User: The target is a stretch of rat COP9 signalosome subunit 4: MAAAVRQDLAQLMNSSGSHKDLAGKYRQILEKAIQLSGTEQLEALKAFVEAMVNENVSLVISRQLLTDFCTHLPNLPDSTAKEVYHFTLEKVQPRVISFEEQVASIRQRLASIYEKEEDWRNAAQVLVGIPLETGQKYSKHCT

The starting design is a 63-residue minibinder: EKKHTIEILKIPDPDGSPNDFYQLVIIRDKNGKIIVMAERKASYDSEYYYEVYYGDEVEVFVP

Computed backbone of the complex, before any changes:
């Protein structure tokens, strides 16, 4: 099941077409990964993230698909979501400037999970990497 | 209702190169006491370090 997702990603990465056509095909693969569960789902989502940050995929496609990807993560169990968020941050790190909007969203969502768990050390650690403009301040009251 | 607060600041490094900055996360408890501080020093294209201070370690960085 996760292996089928990996195969689909590999084949699509070697094919050509318009950005719209490729994005649509990648989105179909994302839907397959989300329909899985447990360990298979986690492995498929990690494979999807690795494909999206590959330099052979255009930034236009990568940004769209990572944005779509992140809209699905709140529907996952928190433990799965945390692993996927951390994996995504690790994989985008070499090109973080290209994915600032996605990184900010991911770090805020991940911090909210740690905040809910009252894990303030990890909440601070993930928030310290949020892209901000110099001189900018972000403030939040937690419940 | 009293709650924890989180602040994130990005400030230029006065002693560094023009693109160097610090980013701080300060978490306070409901009484205003700082319980966690994360510090990151970086540039637009590189990371220098980051540290997280927790519990008694925070007092080193609060004047």
């Amino acid at each position: 099941m996760a292996a089928a997702v990996r195969q689909d990603l590999a084949q699509l990465m070697n094919s050509s077409g318009s950005h719209k056509d490729l994005a649509g095909k990648y989105r179909q693969i994302l839907e397959k990964a989300i329909q899985l569960s447990g360990t298979e789902q986690l492995e498929a989502l990690k494979a999807f993230v690795e494909a999206m940050v590959n330099e052979n995929v255009s930034l236009v496609i990568s940004r769209q698909l990572l944005t779509d990807f992140c809209t699905h993560l709140p529907n996952l169990p928190d433990s799965t979501a945390k692993e996927v968020y951390h994996f995504t941050l690790e994989k985008v790190q070499p090109r973080v400037i290209s994915f600032e909007e996605q990184v900010a969203s991911i770090r805020q969502r991940l911090a909210s999970i740690y905040e809910k768990e009252e894990d303030w050390r990890n909440a601070a650690q993930v928030l310290v990497g949020i892209p901000l403009e110099t001189g900018q301040k972000y403030s939040k009251h937690c419940t | 209702e009293k709650k924890h607060t989180i602040e994130i600041l990005k400030i230029p490094d006065p002693d560094g190169s023009p693109n160097d900055f610090y980013q701080l996360v300060i978490i306070r408890d409901k009484n205003g006491k700082i319980i966690v501080m994360a510090e990151r020093k970086a540039s637009y294209d590189s990371e220098y370090y980051y540290e997280v201070y927790y519990g008694d370690e925070v007092e080193v960085f609060v004047p």

How does it sit?

Reply: All structures and binding outcomes here are computed predictions, not measurements. The binder's first strand pairs with a target strand, with His4, Ile6 and Ile8 making backbone hydrogen bonds to target Cys142, Lys140 and Tyr138. Its second and third strands cover a target helix bearing Trp120, Ala124, Leu127 and Val128.

User: The first step is I8L. The binder's Ile8 rests against target Leu127, Leu132 and Tyr138. Should I prioritize this swap?

Reply: No particular reason; predicted binding is about unchanged. Leucine only grazes the target and loses the backbone bond to Tyr138, so the contacts don't explain the tie. The start remains the parent sequence, the best design so far, on which each step builds.

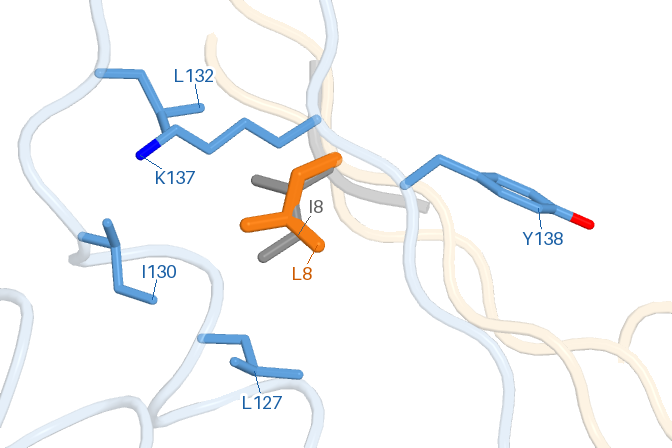
I8L near target Leu127, Leu132 and Tyr138, with the old side chain gray, the new one orange and target residues blue. The close-ups each come from a single predicted structure, whose polar contacts are dashed; the text goes by what most predictions agree on, which may be fewer bonds.

User: In the binder, His4 touches target Trp120 and Cys142, Ile11 grazes Thr134, and Val36 meets Trp120 and Arg121. How does H4N+I11R+V36W affect the bound state?

Reply: It is predicted to be destabilised, so the parent sequence stays. Asn4 keeps its backbone bond but stops packing against target Cys142, Arg11 remains peripheral, and Trp36 loses target Trp120. Poorer packing may be responsible, though no single swap can be blamed.

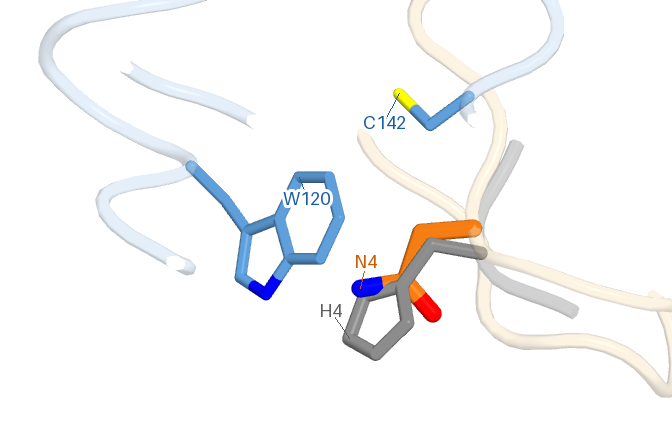
H4N beside target Trp120 and Cys142.

User: Ile27, on the binder's second strand, contacts target Trp120 and Ala124. Is I27F a help, a hindrance or neither?

Reply: A predicted hindrance, and it is dropped. The ring additionally reaches target Glu115, Ala123 and Leu127, but binder Gln23 loses its hydrogen bond to target Ile130, and binder Ala38 leaves Val128. The added bulk probably disturbs the fit nearby.

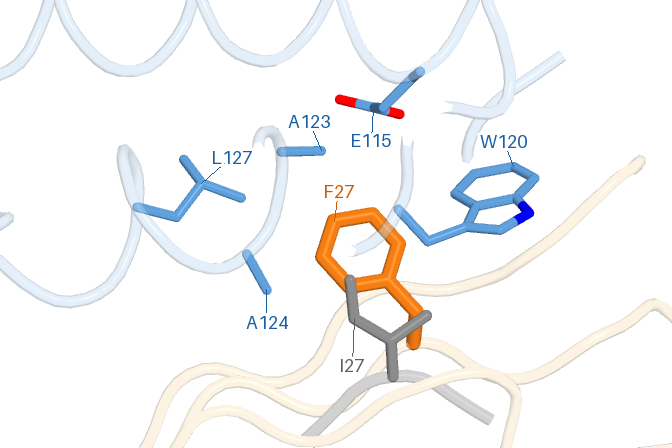
I27F among target Glu115, Trp120, Ala123, Ala124 and Leu127.

User: On the same strand, Val25 sits against target Ala124, Leu127 and Val128. Does binding rise after V25W?

Reply: No, predicted binding falls sharply, and valine stays. No reliable bound arrangement emerges, so new contacts can't be read. Tryptophan is likely too large for a spot where the sheet lies close against the helix.

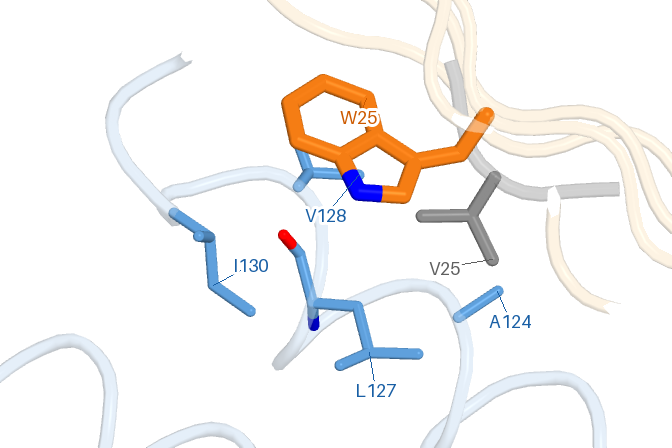
V25W with target Ala124, Leu127, Val128 and Ile130.

User: Binder Lys10 lies along the target loop from Leu132 to Thr134, hydrogen bonding to the Leu132 backbone. Should I prioritize K10R?

Reply: No particular reason; computed binding is much the same, and lysine stays. Arginine keeps that bond and adds one to the target's Ile130 backbone, but loses contact with Glu133. Either long, positive side chain seems to suit this loop.

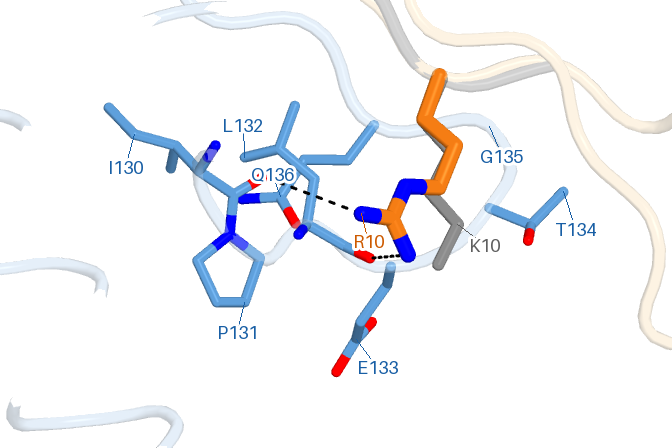
K10R along the target loop from Ile130 to Gln136.

User: Arg40, on the binder's third strand, touches target Val128 and Gly129. How would you characterise the impact of R40Q?

Reply: The modelled bound state is stabilised, and this becomes the parent sequence. Gln40 keeps only target Val128. Elsewhere, binder Glu51 and Tyr53 gain target Ile97 and binder Val58 gains Gln125, while binder Lys10 loses its backbone pairing. A shorter, neutral side chain may sit more comfortably by this uncharged helix end.

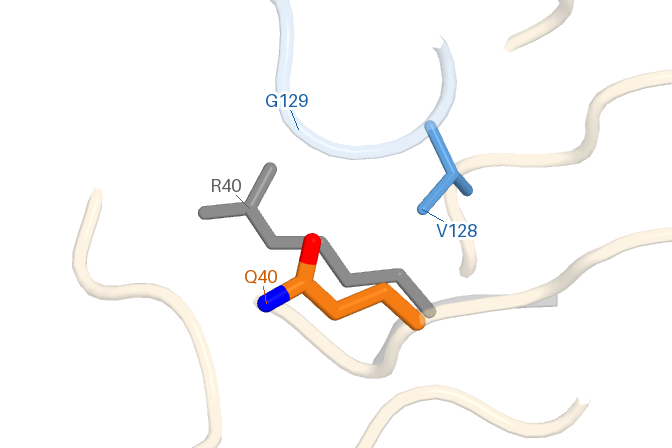
R40Q beside target Val128 and Gly129.

User: In the binder, Lys3 touches target Cys142 and Thr143, Ile8 now meets Leu127, Ile130, Leu132 and Tyr138, and Val62 grazes Arg121. What is your verdict on K3W+I8L+V62I?

Reply: A help, by prediction, and all three swaps enter the parent sequence. Trp3 lies against target His141 and Thr143, Leu8 trades target Leu127 for Val128, and Ile62 settles against target Arg121. Binder His4 also gains a hydrogen bond to target Glu115. Larger nonpolar surfaces near both binder termini may contribute, but the credit belongs to the combination.

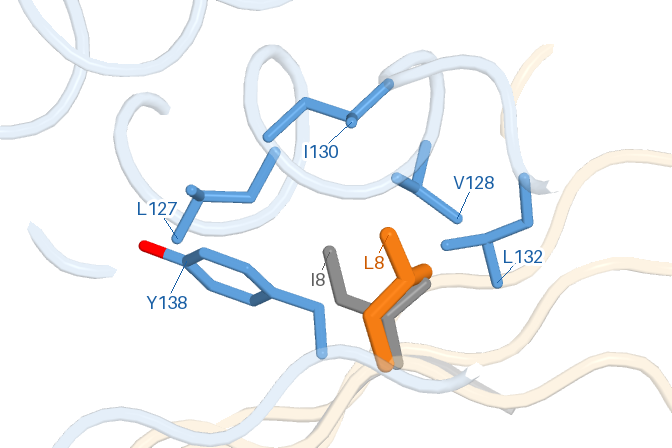
I8L among target Leu127, Val128, Ile130, Leu132 and Tyr138.

User: Binder Glu1 skims target Thr143, binder Ile11 has no lasting contact, and binder Ala38 faces target Ala124 and Val128. Does binding rise after E1M+I11V+A38V?

Reply: No, it is predicted to fall steeply, and the set is discarded. Met1 and Val11 hold no steady contact. Val38 adds target Gln125, while binder Val60 and Ile62 lose target Arg121. Crowding at the helix is possible, but this step doesn't isolate it.

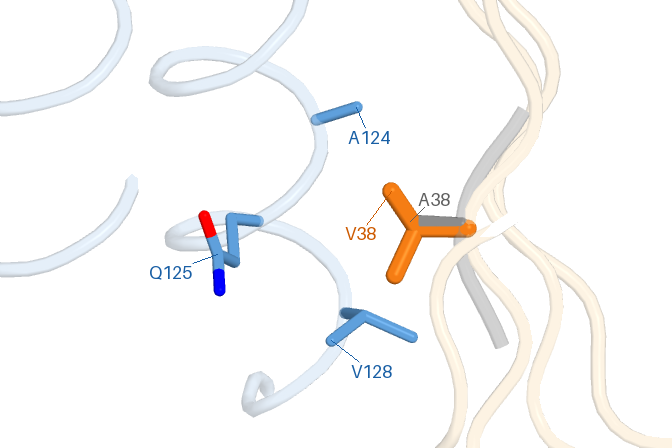
A38V facing target Ala124, Gln125 and Val128.

User: Should I prioritize E1M alone, replacing the terminal glutamate that skims target Thr143?

Reply: No, deprioritize it; predicted binding falls sharply. Met1 packs against target Thr143, but binder Trp3, His4 and Ile6 lose packing with target His141, Glu115 and Cys142, respectively. Replacing the charged residue may unsettle the start of the strand. This swap could also account for the previous loss, leaving A38V's effect uncertain.

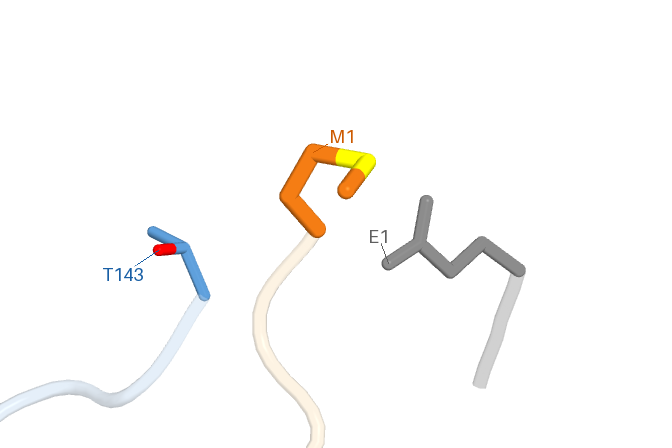
E1M near target Thr143, with the old binder laid onto the new pose.

User: Val60, on the binder's fifth strand, touches target Arg121. What does V60I do to the bound state?

Reply: It is essentially unaltered in predicted stability, so valine stays. Ile60 reaches target Gln125 as well as Arg121, but binder Ile62 loses Arg121. The gain and loss may cancel.

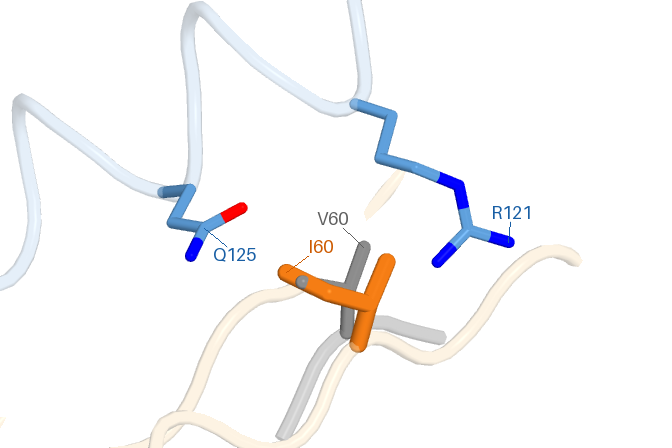
V60I beside target Arg121 and Gln125.

User: Binder His4 hydrogen bonds to target Glu115 and packs against Trp120 and Cys142. Binder Leu24 grazes target Val128, and binder Gln40 rests on it. Does H4R+L24I+Q40Y help or hinder?

Reply: It is a large predicted hindrance, so the parent sequence stands. Arg4 loses target Glu115 and the packing against Cys142, Ile24 remains marginal, and Tyr40 adds target Gly129. Histidine's compact ring may fit where arginine cannot, despite arginine's attractive charge, though the three effects aren't separable.

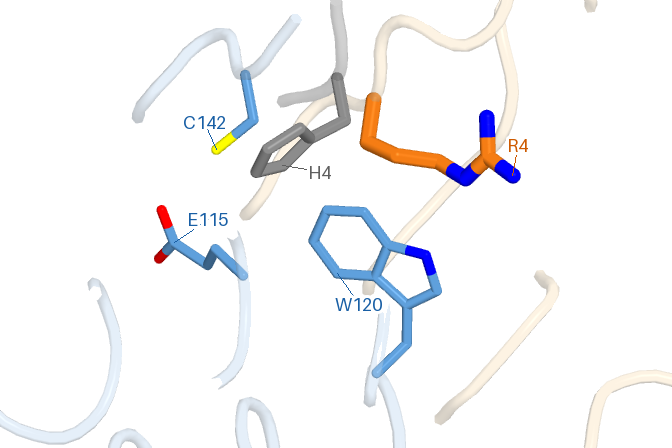
H4R with target Glu115, Trp120 and Cys142.

User: Binder Lys10 now touches target Leu132 and bonds to its backbone. Determine whether binding rises after K10Y.

Reply: No, computed binding drops greatly, and lysine is kept. Tyrosine makes the same contacts, so they don't explain the result. Since arginine is tolerated, positive charge or flexibility may matter here.

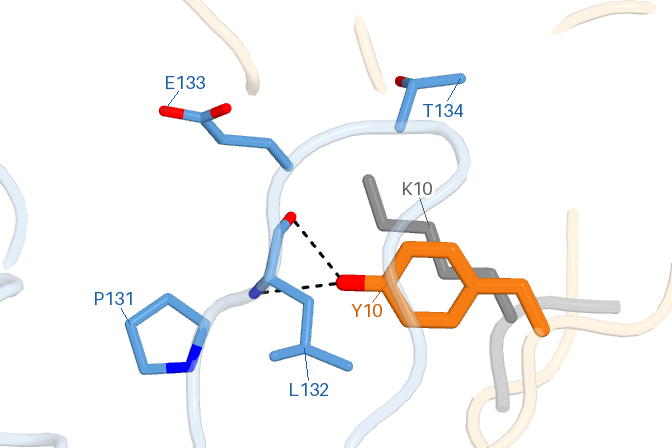
K10Y beside target Pro131, Leu132, Glu133 and Thr134.

User: In the binder's loops, Ser17 has no stable contact, Glu51 brushes target Ile97, and Ile62 leans on target Arg121. Is S17G+E51T+I62L worth prioritizing?

Reply: No, set it aside; expected binding is far weaker. None of the new residues holds on to the target, and binder Val60 also loses Arg121. Losing that patch, or loosening a loop with glycine, could contribute.

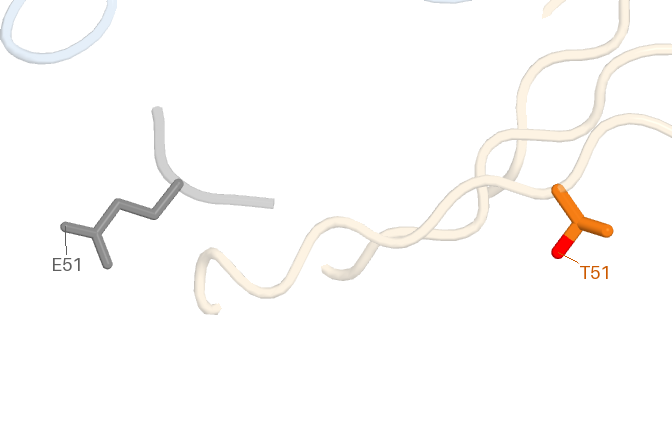
E51T, with the old binder laid onto the new pose and no target residue close enough to draw.

User: Binder Trp3 covers target His141 and Thr143, binder Leu9 touches target Lys137, and binder Glu47 has no steady partner. How would you characterise W3K+L9K+E47P?

Reply: The predicted bound state is destabilised, and the swaps are dropped. Lys3 only brushes target Cys142, Lys9 only brushes target Leu132, and Pro47 stays unengaged. Lost ring packing and a positive charge near target Lys137 are both plausible causes.

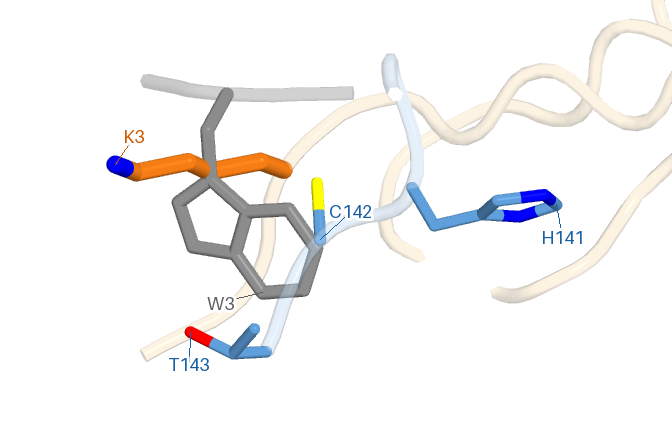
W3K near target His141, Cys142 and Thr143.

User: Binder Leu8 nestles among target Val128, Ile130, Leu132 and Tyr138. What is your verdict on L8F?

Reply: A hindrance to modelled binding, so leucine stays. Phenylalanine contacts target Leu127, Ile130 and Gly135, losing both the packing and the backbone bond with Tyr138. The ring may be too bulky to sit as leucine does.

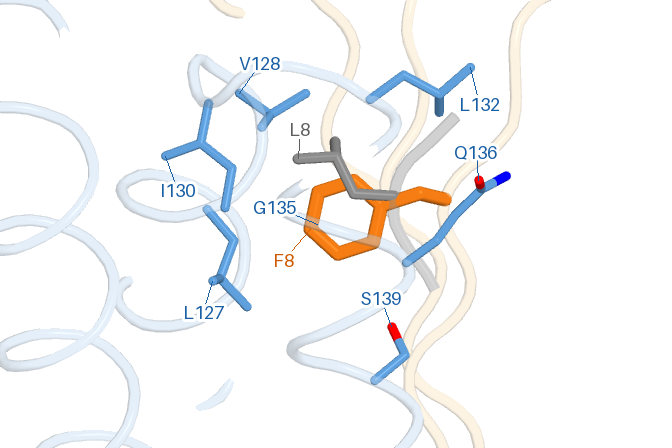
L8F among target Leu127, Val128, Ile130, Leu132 and Gly135.

User: That same Leu8 also pairs with the backbone of target Tyr138. Does binding rise after L8I?

Reply: No, predicted binding falls, and the parent sequence holds. Isoleucine keeps the pairing but trades target Val128 for Leu127, and binder Ile6 loses target Tyr138. Leucine is therefore favored here although the two tie in the starting design, suggesting that the preferred branching depends on the other swaps.

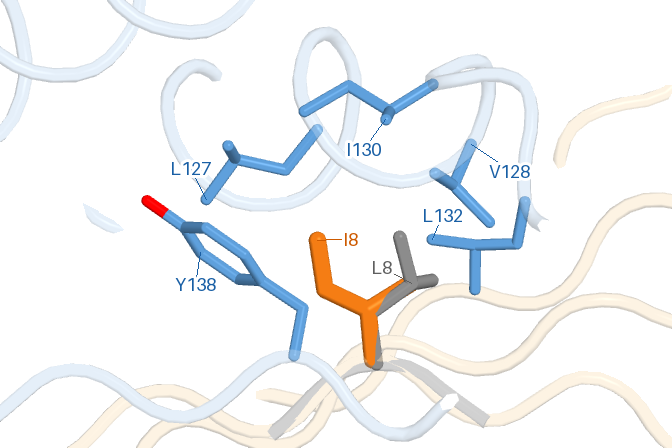
L8I among target Leu127, Val128, Ile130, Leu132 and Tyr138.

User: Which design is best overall?

Reply: The one carrying K3W+I8L+R40Q+V62I, with a confidently modelled interface and far better predicted binding than the start: EKWHTIELLKIPDPDGSPNDFYQLVIIRDKNGKIIVMAEQKASYDSEYYYEVYYGDEVEVFIP

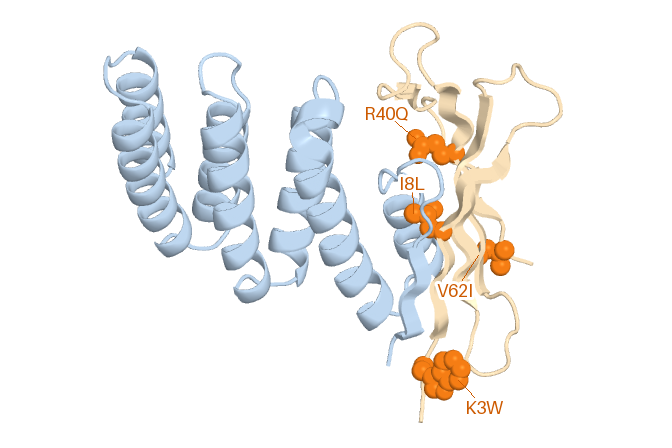
The final complex, with the target pale blue, the binder pale orange and side chains that differ from the start as orange spheres.

User: What does this target want from a binder?

Reply: The predictions favor a first strand paired through binder positions 4, 6 and 8 with target Cys142, Lys140 and Tyr138. Along that part of the binder, they favor glutamate over methionine at 1, leucine at 8 in the final setting, and lysine or arginine at 10. Binder Trp3 and His4 look useful too, though only combined swaps support them.

Against the target helix, they favor aliphatic side chains such as binder Val25 and Ile27, with glutamine over arginine at 40. Binder Gln23 bonds to the target backbone at the helix end, while binder Val60 and Ile62 cover target Arg121.

They argue against the aromatic swaps at 8, 10, 25 and 27. A larger side chain can touch more of the target and still lower predicted binding, so check what its neighbours lose.